The target is the inhibitor of vertebrate lysozyme from Edwardsiella.

Target sequence: MVKIICGACFSLMMLYGVPAQADEAMAPSLAQVMAQTDYQSVWRQTVQGEQGLPAWVRSGQGTSAPPQTLSWQGKDYLVGSVCQPHNCGNQQLFVVFSADRRHAWGLRVMLPDSEAAMLHPSRYARFQWLGKPDKTIQALLMHQVEGQPDWQ

Starting minibinder sequence: NLYRELRRQLQNSPVIQQMGLQILRRIMNSAGPEQEQEIEELIQIMQQRMDQMTPMQQKEFRDLVEDYREEVRRRRQ

Predicted structure:
């Protein structure tokens, strides 16, 4: 009876020794996800009619971390952000994909490169909506923006 | 002085904030050769705190450092 308890505890400690960080490091970034054929196609369609977008916005290729699945008002979305390399504090793109990958929307957040905007981003930010999001998706995207540290 | 402001924020908070990365970027963009040693010291301090950054902040930090060091190399050629 005592032998079984000791063996199980030792085995569980060995199993928990594997670092989860290695799996997190292998997860694709949002930029890598947006380079995949179906995501690339729907994003291209989303921004196709837009004039004057920077190349990194048009392609979704910038500094990014892995995106997350988010349940929002009863539906699942893939949500994340990319930013302009070298200028992530001033030039950001928030992106939402529908779970079936047939629709995408975006929000550009643009700050002047000034100390005032660095200290008070919510006062100086300009927004550009991509893909004509409805009020539900606009609220989702603004939730991501307003959740940033230092937004105020 | 942005250098002192960044050092103060790093001293007062264990969590790296987006503002700290913005200050570092502005320092790097305005620095000449005389500031290179001080900037490398700031990089080392922030490098030691990578585990306190979000994954997005870690990627931004790596990009800033890579670009800065490449610029230093170009300046020396």
């Amino acid at each position: 009876m005592v032998k079984i308890i000791c063996g199980a505890c030792f085995s569980l400690m060995m199993l928990y020794g594997v670092p989860a960080q290695a799996d997190e490091a292998m997860a694709p970034s949002l930029a890598q996800v947006m380079a995949q054929t179906d995501y690339q196609s729907v994003w291209r369609q989303t921004v196709q009619g837009e004039q004057g977008l920077p190349a990194w916005v048009r392609s979704g290729q910038g500094t990014s971390a892995p995106p997350q699945t988010l349940s929002w008002q009863g539906k699942d979305y893939l949500v994340g952000s990319v930013c302009q390399p070298h200028n992530c504090g001033n030039q950001q793109l928030f992106v939402v994909f529908s779970a079936d990958r047939r629709h995408a929307w975006g929000l550009r957040v643009m700050l002047p490169d000034s100390e005032a905007a660095m200290l008070h981003p919510s006062r100086y930010a300009r927004f550009q909506w991509l893909g004509k999001p409805d009020k539900t998706i606009q609220a989702l995207l603004m939730h991501q923006v307003e959740g940033q540290p230092d937004w105020q | 002085n942005l250098y002192r402001e960044l050092r103060r924020q790093l001293q007062n908070s264990p969590v790296i904030q987006q503002m700290g990365l913005q200050i570092l970027r502005r320092i790097m963009n305005s620095a000449g050769p005389e500031q290179e040693q001080e900037i490398e010291e700031l990089i080392q301090i922030m490098q030691q705190r990578m585990d306190q950054m979000t994954p997005m902040q870690q990627k931004e930090f790596r990009d800033l450092v890579e670009d800065y060091r490449e610029e230093v190399r170009r300046r020396r050629q």

All structures and binding effects described here come from calculation, not experiment.

Threonine in place of the binder's Gln22, with leucine in place of Arg25, is predicted to be deleterious. Both sit on helix 2, where Gln22 hydrogen-bonds to target Asn90 and Arg25 forms a salt bridge with target Asp113. The variant has no reliable modelled placement, plausibly because threonine lacks the reach and leucine the charge for these bonds.

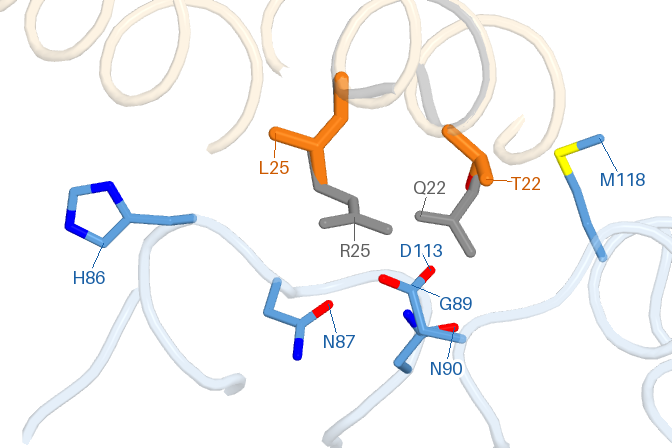
Binder Thr22 and Leu25 overlaid on the earlier pose near target Asn90 and Asp113, with old side chains gray, new ones orange and target residues blue. Throughout, dashed lines are the polar contacts of just the one model drawn; the text counts only contacts that most of the models share.

Predicted binding is weaker with asparagine in place of Gln18, phenylalanine in place of Gln22 and asparagine in place of Leu64. Gln18 and Leu64 only graze the target, whereas Gln22 lies against its Gly89 and Met118 and bonds to Asn90. Losing that bond may matter, but the variant's position is too uncertain to tell.

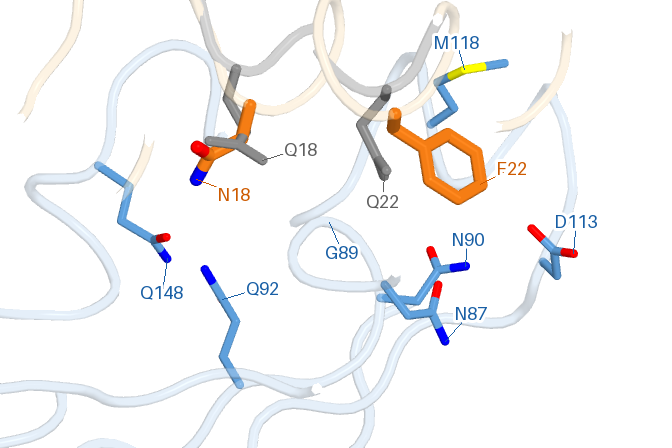
Binder Phe22 and Asn18, with target Gly89, Asn90 and Met118.

Phenylalanine in place of Arg26, alone, is disfavored by the calculation. No dependable complex emerges, and a likely reason is that the ring cannot replace the arginine's salt bridge to target Asp113.

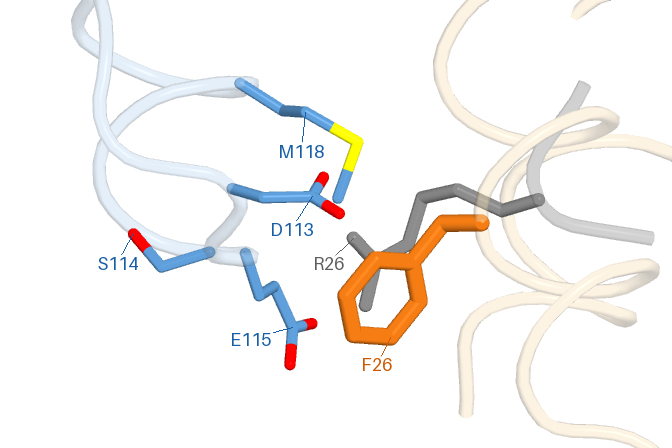
Phenylalanine in place of binder Arg26, with target Asp113, Glu115 and Met118.

On helix 4, asparagine in place of Met56, serine in place of Lys59 and tyrosine in place of Glu60 give a predicted loss. The original residues cover target Thr63, Ser64, Val82, Cys83 and Cys88. Shortening two and enlarging the third may spoil that fit, though the new contacts cannot be assigned.

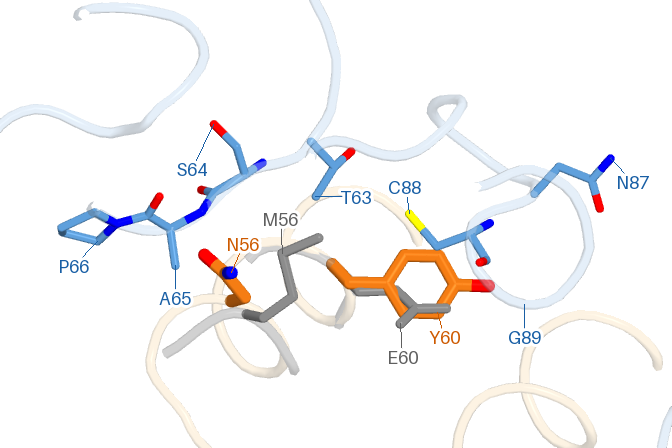
Binder Asn56 and Tyr60 overlaid on the earlier pose, near target Thr63, Ser64 and Cys88.

With glutamine in place of Leu64 and asparagine in place of Asp67, the modelled interface deteriorates. Target His86 originally has a light contact with Leu64 and a hydrogen bond to Asp67. The variant's docking is uncertain, and a neutral amide may be a poorer partner for histidine than a carboxylate.

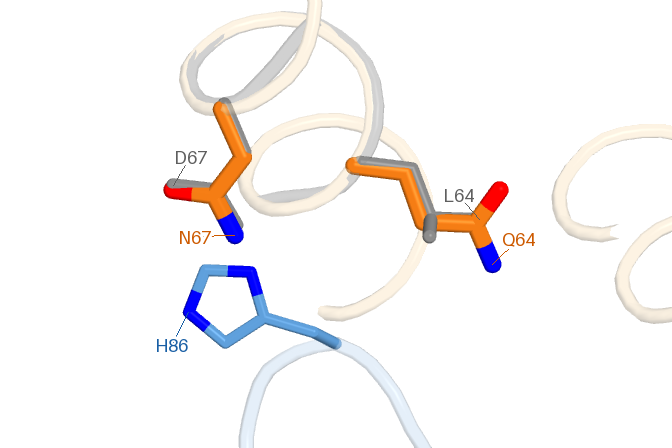
Binder Gln64 and Asn67 overlaid on the earlier pose, beside target His86.

Phenylalanine in place of Gln18, with glutamine in place of Lys59, brings a predicted gain, and this variant replaces the start as the working design. Where Gln18 skimmed the surface, the ring meets target Gln92, Pro121, Gln148, Asp150 and Trp151, while position 59 lets go of target Ser64. The binder shifts, bringing its Glu5 against target Leu119 and its Met19 against target Gly89 and Leu111, at the cost of some other contacts. Burial of the ring plausibly helps, although neither mutation is tested alone.

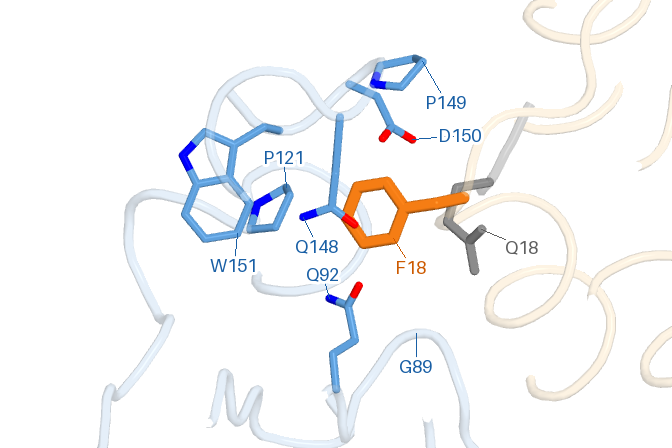
Phenylalanine in place of binder Gln18, with target Gln92, Pro121 and Trp151.

Arginine in place of both Gln22 and Ser30 weakens predicted binding. Gln22 now hydrogen-bonds to target Asn87 and the Gly89 backbone, while Ser30 has no lasting partner. The variant cannot be placed with confidence, perhaps because adding arginines around the binder's Arg25 and Arg26 crowds helix 2 with positive charge.

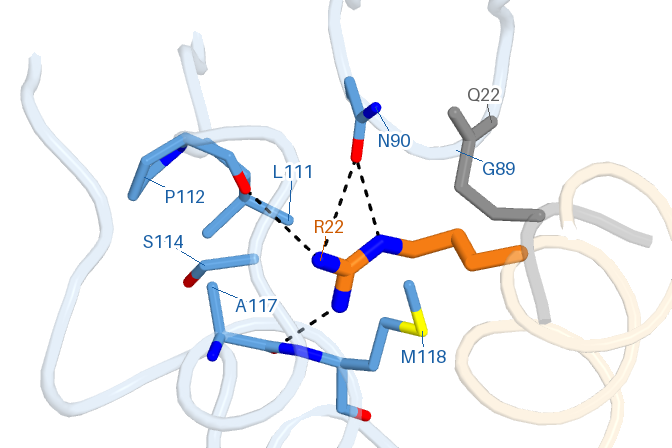
Arginine in place of binder Gln22, with target Gly89, Asn90 and Met118.

The calculation disfavors glutamine in place of Glu5 combined with tyrosine in place of Phe18. Glu5, on helix 1, rests on target Leu119, and Phe18 lies against target Pro121 and Trp151. An added hydroxyl might be hard to accommodate there, but no trustworthy structure separates the two effects.

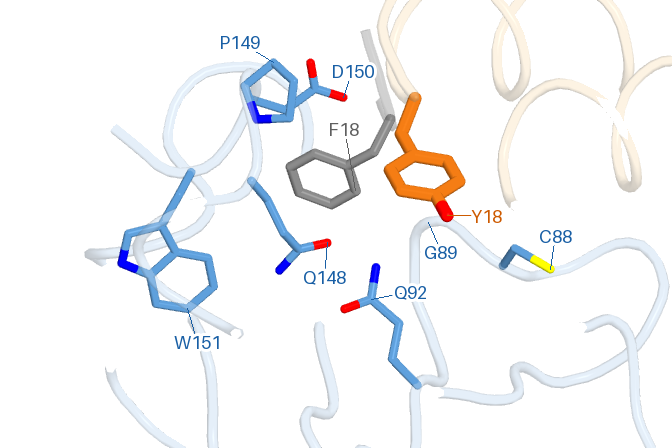
Tyrosine in place of binder Phe18, with target Gln92, Asp150 and Trp151.

Tyrosine in place of both Met56 and Asp63 is predicted to be neutral, so the working design stays. The rings keep the old contacts, with Tyr56 adding target Cys88 and Tyr63 adding target Pro85. This face of helix 4 appears to accept extra bulk without profiting from it.

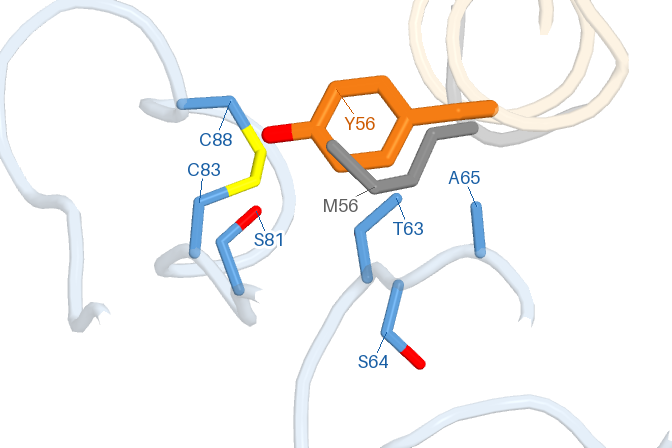
Tyrosine in place of binder Met56, with target Thr63, Cys83 and Cys88.

Threonine in place of Phe18 produces a predicted loss. The binder no longer settles clearly on the target, which suggests that a small, polar, branched side chain cannot fill the ring's space beside target Pro121 and Trp151.

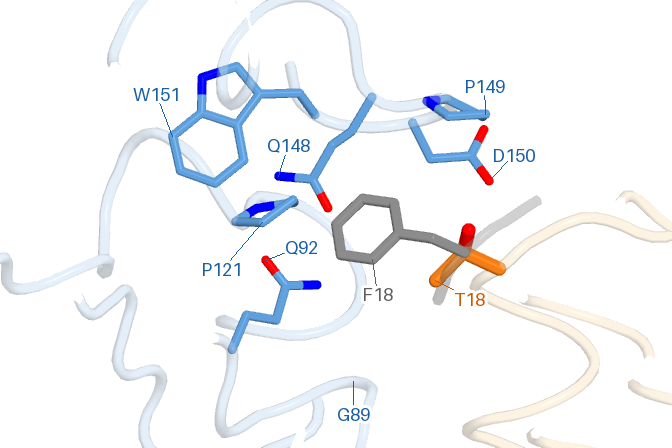
Threonine in place of binder Phe18, with target Gln92, Pro121 and Trp151.

With phenylalanine in place of Leu2, predicted binding is much weaker. Leu2 touches target Glu115 from the start of helix 1. The rigid ring may not fit there, but the variant's placement is unresolved, and that modest contact does not explain so large an effect.

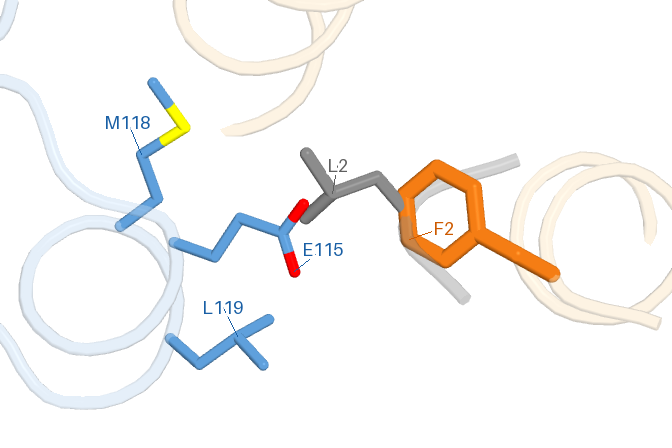
Binder Phe2 overlaid on the earlier pose, near target Glu115, Met118 and Leu119.

Arginine in place of both Gln9 and Gln22, with phenylalanine in place of Arg26, yields a large predicted gain, and all three are carried forward. Arg22 hydrogen-bonds to target Asn90 and the backbones of Gly89 and Ala117, and lies along Leu111 and Met118. Phe26 gives up a hydrogen bond to the target's Asp113 backbone and rests against that residue and Met118. Arg9 only brushes target Leu119, and the binder's Phe18 leaves target Gln92 and Gln148. Arg22 and Phe26 each appeared in a disfavored variant, so context seems to matter: replacing Arg26 may make room, in space or charge, for an arginine one turn away.

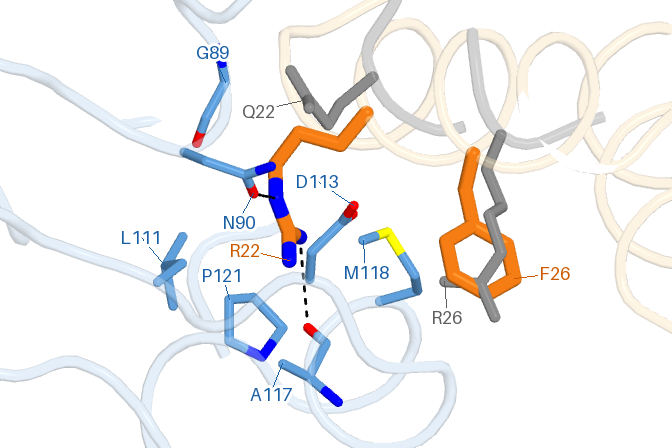
Binder Arg22 and Phe26, with target Asn90, Asp113, Ala117 and Met118.

The modelled interface improves with arginine in place of Ser30, which joins the working design. Serine had no steady partner, whereas arginine reaches target Asp113 to form a salt bridge. The binder's Arg22 also gains a bond to the target's Pro112 backbone, and Phe26 extends to target Glu115. Arg30 plausibly supplies the charge pairing that position 26 provided at the start.

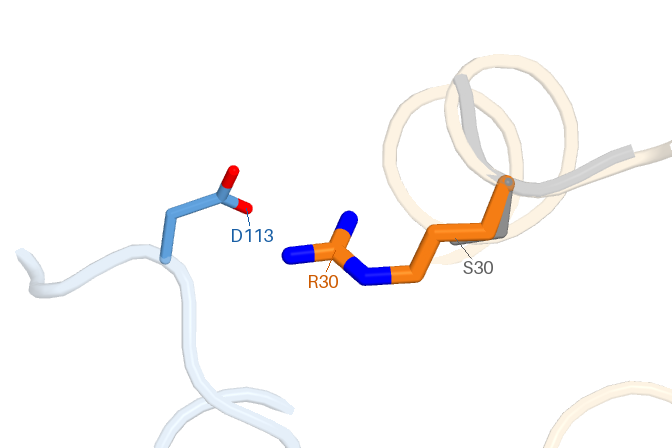
Arginine in place of binder Ser30, with target Asp113.

Glutamate in place of Arg9 is predicted to be strongly deleterious. In the current working design, Arg9 forms a salt bridge with target Asp150. Glutamate finds no stable contact, and the binder's Leu2 and Glu5 both lose target Leu119, as if repulsion between like charges were displacing helix 1.

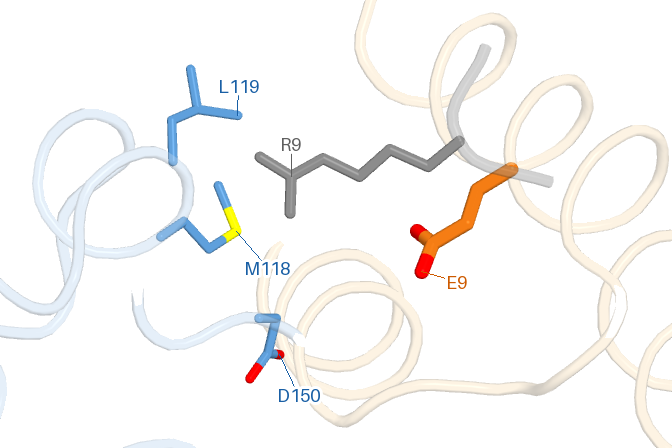
Glutamate in place of binder Arg9, with target Leu119 and Asp150.

Leucine in place of Glu60, threonine in place of Asp63 and asparagine in place of Asp67 cause a large predicted loss. Glu60 hydrogen-bonds to the backbone of target His86, Asn87 and Cys88, and both aspartates contact that histidine. No clear binding mode remains. Leucine cannot make the glutamate's bonds, though any of the three mutations could contribute.

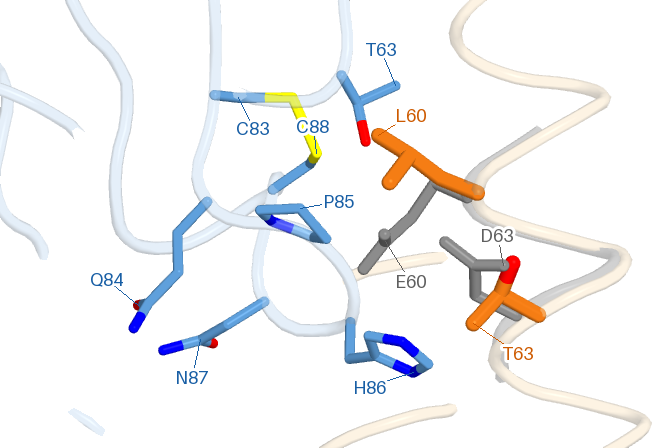
Binder Leu60 and Thr63 overlaid on the earlier pose, near target His86, Asn87 and Cys88.

With aspartate in place of Asn1 and lysine in place of Met19, the modelled interface deteriorates sharply. Position 1 loses only a marginal contact with target Glu115. Met19 nestles among target Leu111, Pro121, Asp150 and Trp151, whereas lysine loses Leu111 and Trp151 and bonds to the target's Leu119 backbone. Placing a charge in this largely nonpolar site is the likelier cost.

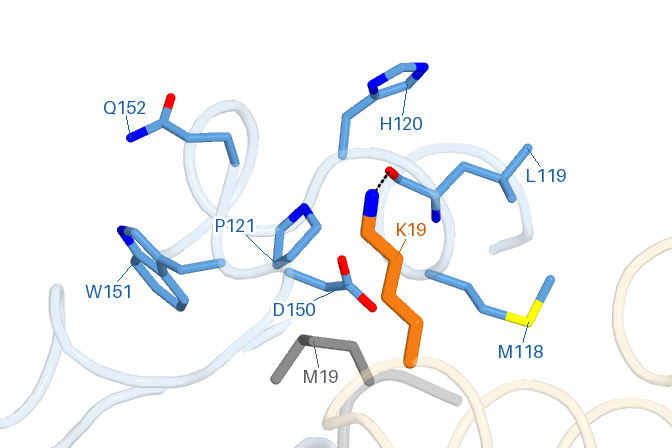
Lysine in place of binder Met19, with target Leu119, Pro121 and Trp151.

Tryptophan in place of Glu5, together with phenylalanine in place of Arg22, is heavily disfavored by the calculation. The variant's contacts are undetermined, but phenylalanine cannot reproduce the arginine's hydrogen bonds to target Asn90, Pro112 and Ala117. Tryptophan may also be too bulky beside target Leu119.

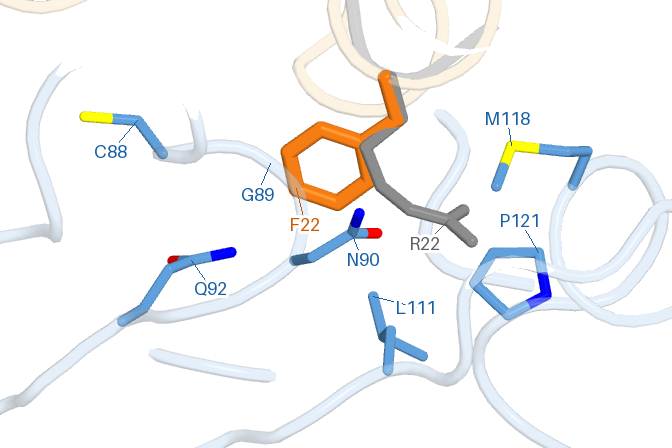
Binder Phe22 overlaid on the earlier pose, near target Asn90, Leu111 and Met118.

Predicted binding is far weaker with glycine in place of Leu2, alanine in place of Arg9 and aspartate in place of Phe18. By now Leu2 covers target Glu115, Met118 and Leu119, Arg9 pairs with target Asp150, and Phe18 lies on target Cys88. Stripping nonpolar surface and a salt bridge together probably explains why no convincing complex forms.

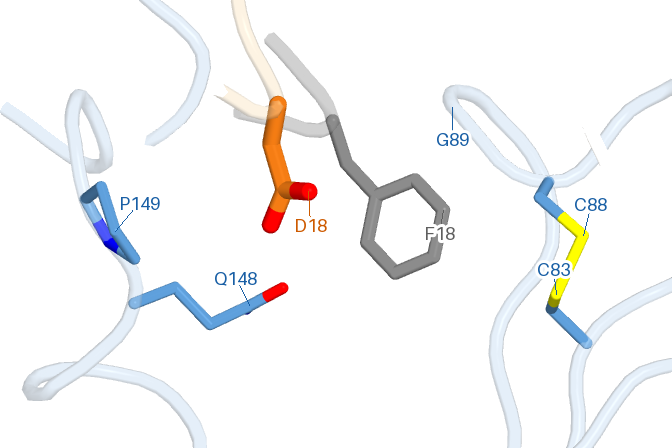
Aspartate in place of binder Phe18, with target Cys83, Cys88 and Gly89.

Serine in place of Gln17 gives a large predicted gain and is kept. This loop residue retains its contact with target Pro149 and adds a hydrogen bond to Asp150. The binder's Val15 now meets target Pro149 too, and Arg30 bonds to the target's Asp113 backbone. The shorter side chain may let the loop sit closer while putting a hydroxyl within bonding distance.

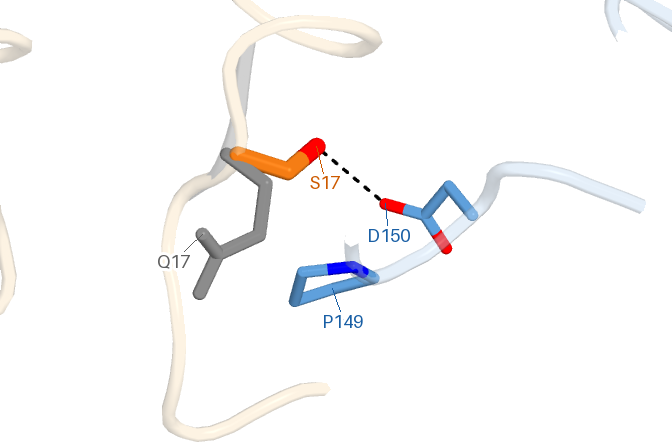
Serine in place of binder Gln17, with target Pro149 and Asp150.

This variant is the best overall, with predicted binding far stronger than that of the start. It carries Arg9, Ser17, Phe18, Arg22, Phe26, Arg30 and Gln59.

Final sequence: NLYRELRRRLQNSPVISFMGLRILRFIMNRAGPEQEQEIEELIQIMQQRMDQMTPMQQQEFRDLVEDYREEVRRRRQ

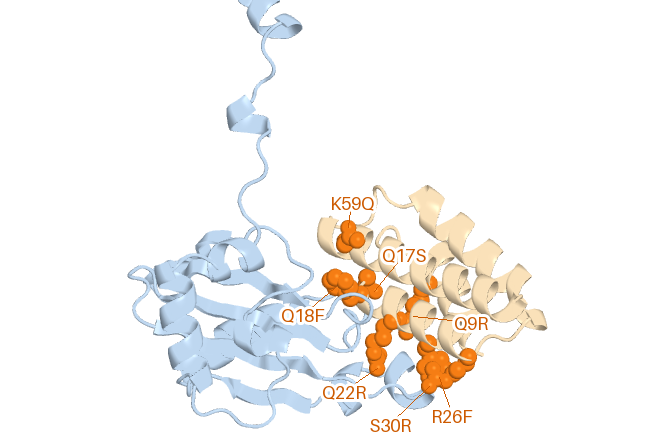
The final complex, with the target pale blue, the binder pale orange and side chains that differ from the start as orange spheres.

The predictions favor a binder that covers the target's nonpolar patch around Leu111, Met118, Leu119 and Pro121 while pairing with the aspartates beside it. On binder helix 2, that means methionine at 19 and phenylalanine at 18, along with arginine at 22 to reach target Asn90 and nearby backbone groups. Arg22 is favored in company with Phe26 and Arg9, so these are best kept together. Target Asp113 is matched by binder arginines at 25 and 30, and target Asp150 by arginine at 9 and a short hydrogen-bond donor at 17. Elsewhere, the calculations favor keeping leucine at binder position 2 and the acidic set at 60, 63 and 67 facing the target's His86 loop, although tyrosines at 56 and 63 are tolerated together.

They disfavor a negative charge at binder position 9, phenylalanine at 2 and a small polar residue at 18. With less certainty, since these mutations came with others, they also argue against lysine at 19, an aromatic ring at 22, arginines at 22, 25, 26 and 30 all at once, and removal of the carboxylates at 60 and 67.